# Side-chain substitutions in a minibinder against a glutaredoxin-S17-like protein

The starting design is a helical minibinder of 92 residues that lays its second and third helices against a monothiol glutaredoxin-S17-like protein from flowering plants (Mesangiospermae). The target sequence may represent a single domain of that protein.

Target sequence: MGGSVRDVKSKAELDEAVSGGSPVVLHFWASWCEASKHMDQLVSHLATDFPHTHFLRVEAEEQPEISETYSVSAVPFFVFFKVIDRFVSVINYVDSVN

Starting design: MSLRELLRFVERAIDRLLDAIDERRSPEEIAELLLRFAIEAWERVDEDSEAAIEAINGLAQIAVALIRDGMPPERVRRQLERLRRRIRRRLR

Modelled complex:
Amino acid sequence: MGGSVRDVKSKAELDEAVSGGSPVVLHFWASWCEASKHMDQLVSHLATDFPHTHFLRVEAEEQPEISETYSVSAVPFFVFFKVIDRFVSVINYVDSVN
Amino acid sequence: MSLRELLRFVERAIDRLLDAIDERRSPEEIAELLLRFAIEAWERVDEDSEAAIEAINGLAQIAVALIRDGMPPERVRRQLERLRRRIRRRLR
Repeated sequence: MGGSVRDVKSKAELDEAVSGGSPVVLHFWASWCEASKHMDQLVSHLATDFPHTHFLRVEAEEQPEISETYSVSAVPFFVFFKVIDRFVSVINYVDSVN
Repeated sequence: MSLRELLRFVERAIDRLLDAIDERRSPEEIAELLLRFAIEAWERVDEDSEAAIEAINGLAQIAVALIRDGMPPERVRRQLERLRRRIRRRLR
């Protein structure tokens, strides 16, 4: 059994979810990306151990406004965020040689 | 948690991750530990602590590389040792 990871389906919903001052872990994923779906499963498992942290996920292509705000260009992608305007992001390196 | 205490926490987390590699834990277990330690550090980070945020990003980036790219264990070890070296420079 995993913890509760909340799907965020609008920028307004994101703003409301982060307004409480709790630490936030925001995960960007895509249905076509197996690695990001695998990462979603890991995050869901982890969420049960961190009841004071809000775990959110965003389907990157379905939420272009949110994805542009955090400059998300590849998935999986993480933003670590606190309401007092501090966040941490992980930028994926994409092998340019395809 | 002070910057020094947080950086020491991440340093000790890296030691445990290196042990997990030595114990031949699966890539999935290693990635979960990386994220676990990143989140534990994030819960404790001082909002003015850019060095701690860099350390948290380092752990999370290795977890992503492990899952997305299948980074082999010897490269994970080298990336962890590089991160530990950067942390130790900050602690001096």

Binder helix 2 follows the target surface from H38 to F50. Its L35 and I39 meet hydrophobic side chains, R36 forms a salt bridge with target D49, and W42 rests against target F80, F81 and K82. On helix 3, A60 and V64 cover target P76, F78 and F80, while I67 and R68 reach target A35.

All structures and outcomes described here are computed from a structural model and, though plausible, have not been verified by measurement. Each variant is built on and compared with the template, the best design up to that point. Substitutions are always in the binder, and target residues are labelled as such.

## Helix 2 and the adjoining loop

E32R, in helix 2, leaves predicted affinity about the same. The glutamate hydrogen-bonds to target H45 and lies against target L46, whereas arginine keeps only the latter contact. The hydrogen bond therefore appears dispensable. The template keeps E32.

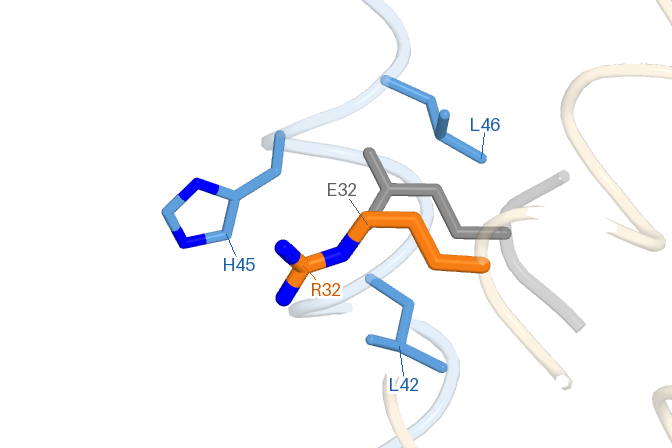
E32R beside target L42, H45 and L46, with the old side chain in gray, the new one in orange and target residues in blue. These views use one predicted model apiece and draw its polar contacts as dashes; the text follows the consensus of the predictions, so the two can differ.

In the loop after helix 2, E47Q makes no appreciable difference to predicted affinity and is not retained. Removing the charge only exchanges a glancing contact with target I84 for one with target F87.

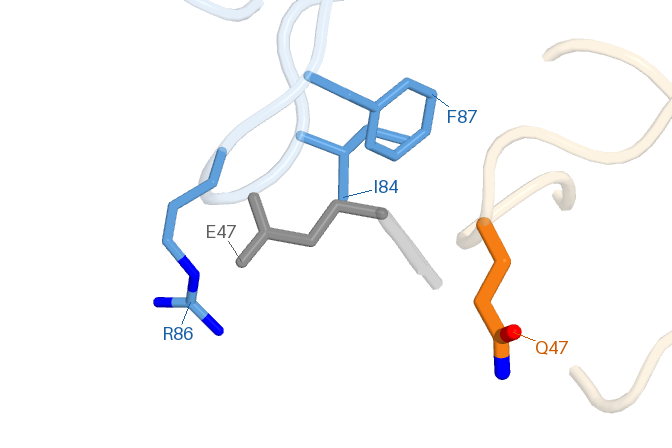
E47Q with target I84, R86 and F87.

Combining V45A in the loop with I53S and R68M in helix 3 lowers predicted affinity. Position 45 keeps its backbone hydrogen bond to target K82, S53 grazes target F87 to S89 where isoleucine has no stable partner, and M68 adds target Y93 to the arginine's contacts. These changes do not explain the decline. Shrinking two hydrophobic side chains may loosen the binder's own packing, but no substitution is isolated, and all three are dropped.

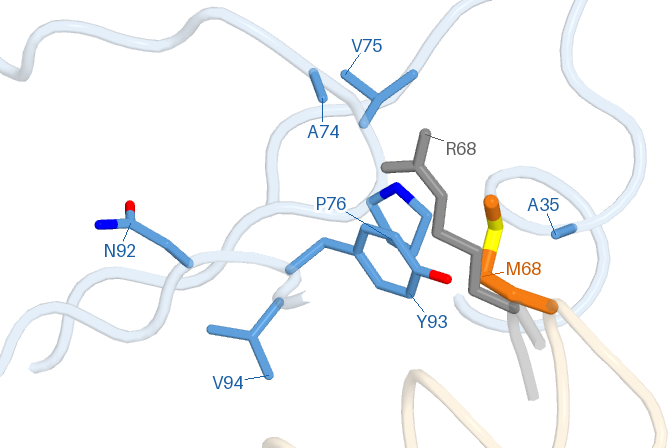
R68M with nearby target residues, including A35, P76 and Y93.

## Helix 3 and neighbouring positions

With N57L in helix 3, predicted affinity is higher. The asparagine has no persistent contact with the target, while leucine reaches target F80, I91 and N92. A nonpolar side chain probably suits this site because it covers the phenylalanine and isoleucine without burying an amide that needs hydrogen-bond partners. Although R68 loses its contact with target A35, this variant becomes the template.

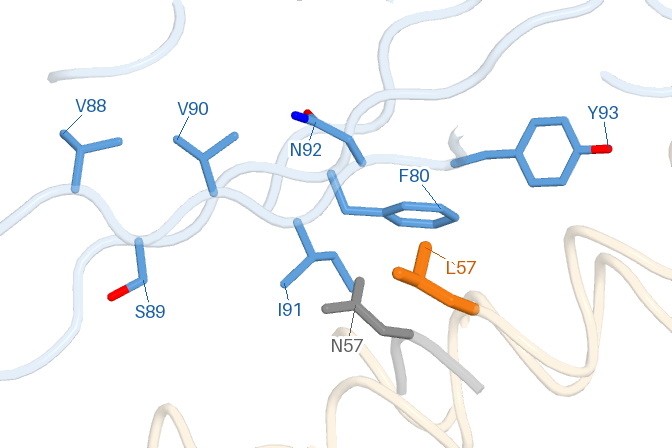
N57L with target F80 and the segment from V88 to Y93.

A variant carrying E32Y, D48N and Q61L matches the new template in predicted affinity. On helix 2, Y32 trades the hydrogen bond to target H45 for one to target D49. In the loop, N48 loses the aspartate's hydrogen bond to target S89, and on helix 3, L61 lies against target Y93 as glutamine does. Gains and losses may cancel or may each be small, and none of the substitutions is kept.

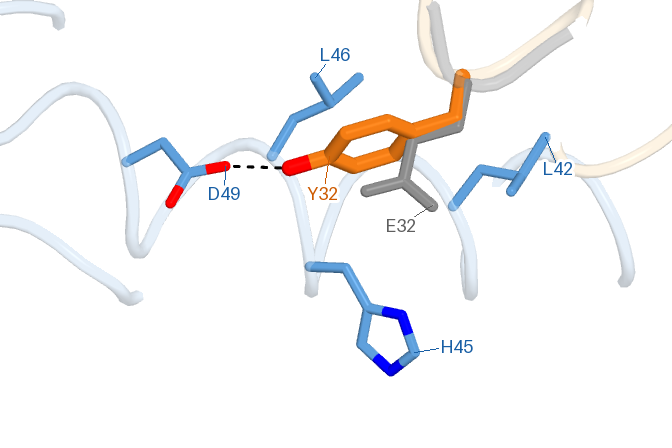
E32Y with target L42, H45, L46 and D49.

Predicted affinity is essentially unchanged by A63S in helix 3. Both side chains only brush target M39, and the added hydroxyl finds no hydrogen-bond partner on the target. Alanine stays.

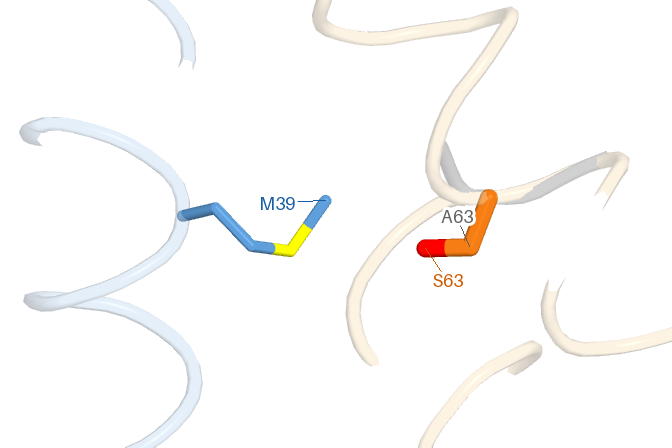
A63S beside target M39.

I53M, also in helix 3, has a neutral effect on predicted affinity. In the present template I53 contacts target I91, and methionine does the same. Exchanging one hydrophobic side chain for another brings no new interaction, and the template is unaltered.

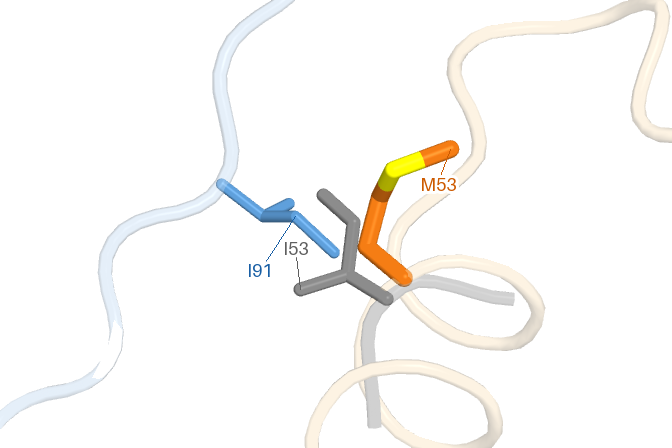
I53M beside target I91.

Together, the helix 3 substitutions I53K, A60V and Q61K give higher predicted affinity. K53 preserves the contact with target I91 and adds hydrogen bonds to target S89 and the backbone of target V90. Where A60 meets only target F80, the larger valine also reaches target F78 and Y93. K61 stays against target Y93 and hydrogen-bonds to the target backbone at Y93 and D95.

Valine plausibly fills space among the aromatic rings, while each lysine offers a hydrocarbon stem for packing and an amino group for exposed oxygen atoms. Their individual contributions cannot be separated. All three join L57 in the template.

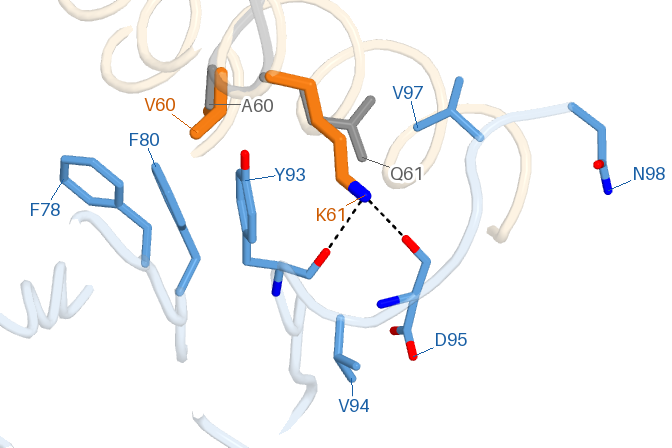
Q61K and A60V with target residues including F78, F80, Y93 and D95.

## Contacts along both helices and at the periphery

When A31K and R36N in helix 2 accompany K53E in helix 3, predicted affinity is lower. K31 engages target H38 and L42, more than alanine manages. However, N36 replaces the salt bridge to target D49 with a hydrogen bond and no longer reaches target L46. E53 still contacts target I91 but loses the bonds to target S89 and V90, consistent with a carboxylate being unable to donate them. Either set of losses could account for the result, and the variant is set aside.

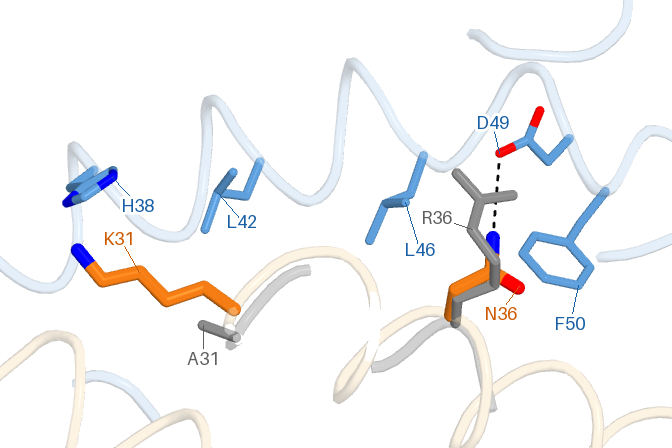
R36N and A31K with target H38, L42, L46, D49 and F50.

On its own, R68M yields about the same predicted affinity and is not adopted. Methionine keeps the contact with target P76 and gives up target A35, so the charge at this helix 3 position seems unnecessary. This points toward V45A or I53S in the earlier combination, although the template has since changed.

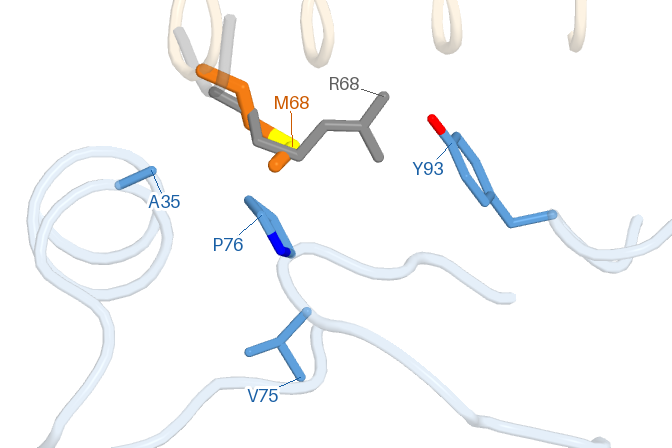
R68M with target A35, V75, P76 and Y93.

The loop substitution E47L does not noticeably move predicted affinity. Leucine, like glutamate, only skims target I84, apparently too distant to benefit from being hydrophobic. E47 remains.

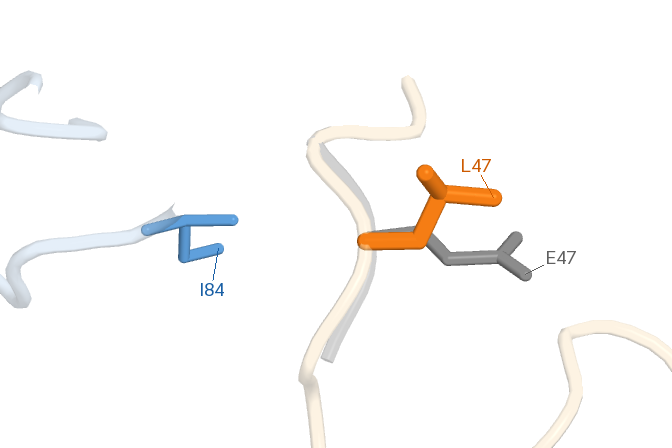
E47L near target I84.

E28D and E43Q in helix 2, with G58M in helix 3, leave predicted affinity level with the template. D28 exchanges packing against target H38 and L42 for a hydrogen bond to that histidine. Q43 reproduces the glutamate's contacts with target F50, T53 and K82, which suggests that they need no charge. M58 settles against target V97, which glycine scarcely reaches. With no net benefit, the set is not carried forward.

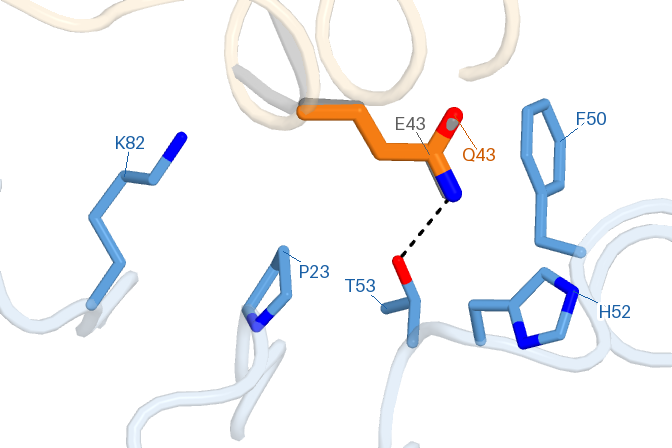
E43Q with target P23, F50, H52, T53 and K82.

For A20G in helix 1, predicted affinity is comparable to the template's. Neither residue has a lasting contact with the target, so removing the methyl group takes nothing from the interface. The template retains alanine.

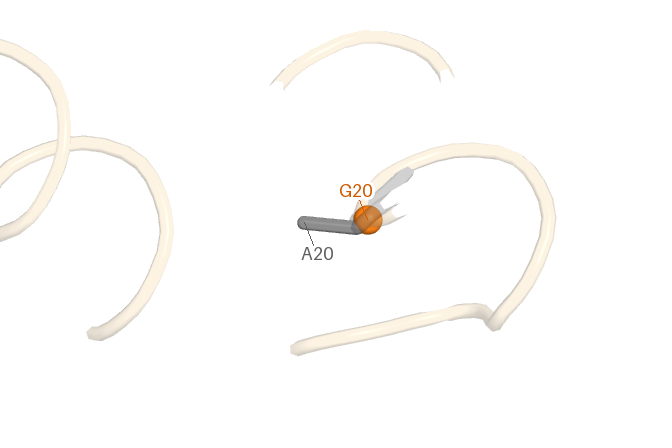
A20G, with no target residue close enough to be drawn.

E28F in helix 2 produces no clear shift in predicted affinity. The ring contacts target H38 but, unlike glutamate, not target L42. Nearby, E32 picks up target L42 and I67 loses target H38. The aromatic side chain seems merely to redistribute contacts and is not kept.

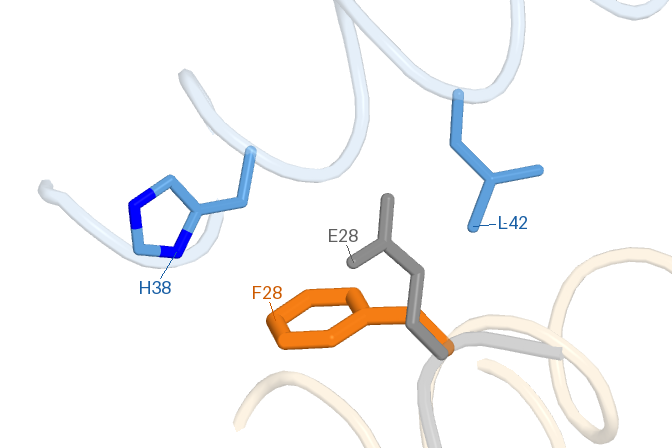
E28F with target H38 and L42.

Further along helix 2, E40M leaves predicted affinity much as it is. Both side chains lie against target F50, suggesting that the methylene groups of glutamate already supply what this contact needs. E40 is retained.

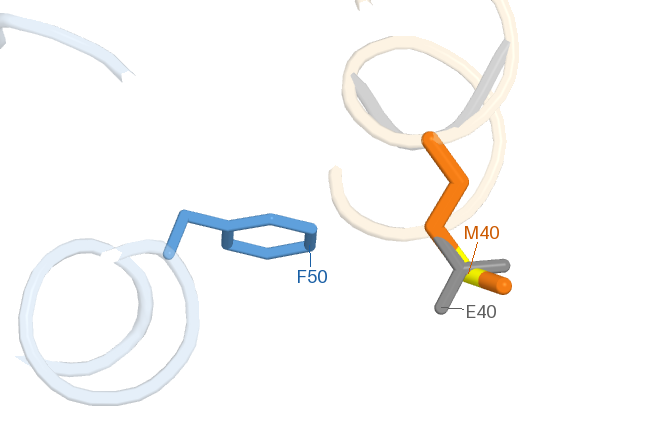
E40M beside target F50.

## The hydrophobic centre and its rim

Predicted affinity is lower for the variant with L35A in helix 2 and E54R and V64T in helix 3. L35 spans target L46 and F78, whereas alanine only grazes target L42 and L46. T64 keeps the valine's contacts with target P76 and Y93 but also loses target F78. R54 gives up a marginal contact with target V97. Poorer hydrophobic coverage around target F78 is a likely cause, though it cannot be assigned to one substitution. The template stands.

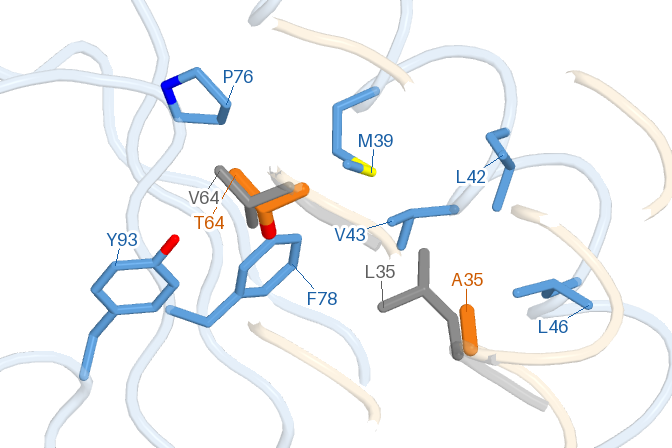
V64T and L35A with target residues including L42, L46, P76, F78 and Y93.

Introducing E28L and W42D in helix 2 with R86N in helix 4 lowers predicted affinity. In the template, W42 contacts target F80, F81, K82, S89 and I91 and hydrogen-bonds to the backbone of target F81. Aspartate keeps only the contact with target F80 and the main-chain bond to target K82, and K53 loses its bond to target S89. L28 retains just a faint contact with target L42, and N86 loses a faint one with target V97. Replacing the broad indole with a small charged group is the most plausible cause, although it is not tested alone. The variant is discarded.

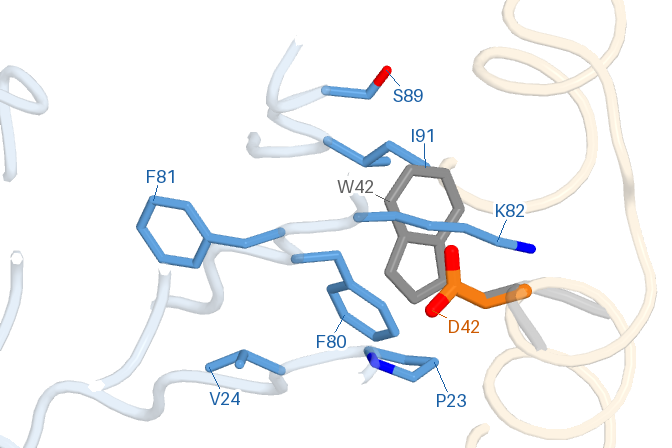
W42D with target residues including F80, F81, K82, S89 and I91.

Reversing a helix 2 charge with E28R leaves predicted affinity about the same. Arginine hydrogen-bonds to target H38 in place of the glutamate's packing against target H38 and L42. As with aspartate and phenylalanine, the position appears tolerant, and E28 stays.

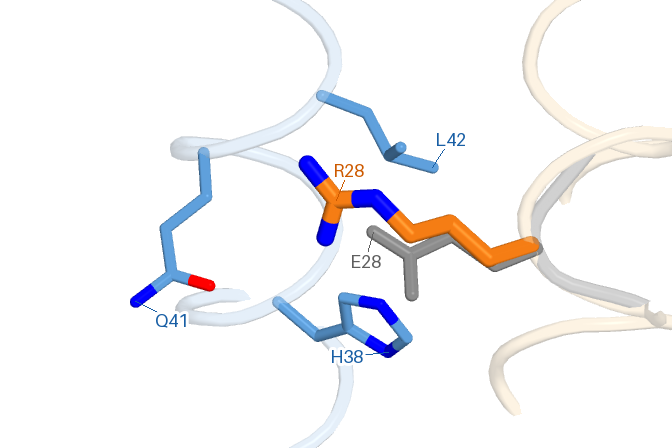
E28R with target H38, Q41 and L42.

## The complete interface

The best design overall carries I53K, N57L, A60V and Q61K. Its predicted affinity is higher than that of the starting design, and its interface is modelled with confidence.

Final design: MSLRELLRFVERAIDRLLDAIDERRSPEEIAELLLRFAIEAWERVDEDSEAAKEAILGLVKIAVALIRDGMPPERVRRQLERLRRRIRRRLR

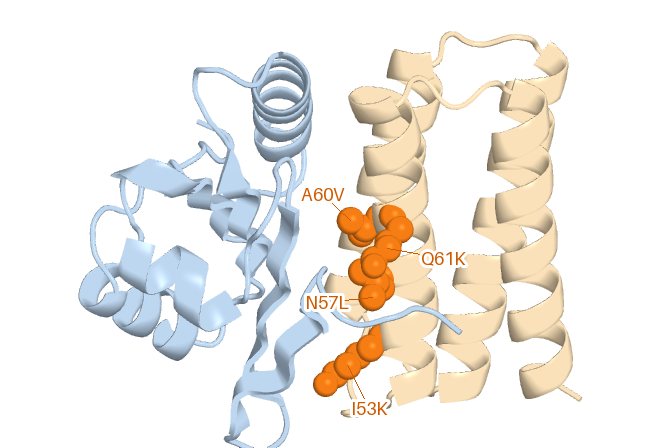
The final complex, with the target in pale blue, the binder in pale orange and the side chains that differ from the start as orange spheres.

The predictions favor a binder that covers target L46, F78, F80, I91 and Y93 with nonpolar side chains. The clearest evidence is for leucine at binder position 57. Combined substitutions also support leucine at 35, tryptophan at 42 and valine at 60 and 64. Around this centre, the favored design has long, positively charged side chains: lysines at 53 and 61 that reach the target backbone, and arginine at 36 paired with target D49.

Changes to avoid, as inferred from combined variants, are small or polar replacements at 35, 42 and 64, loss of the salt bridge at 36, and serine or glutamate at 53. The single substitutions tried at binder positions 20, 28, 32, 40, 47, 63 and 68 have little effect on predicted affinity, so these sites appear to offer latitude but little gain.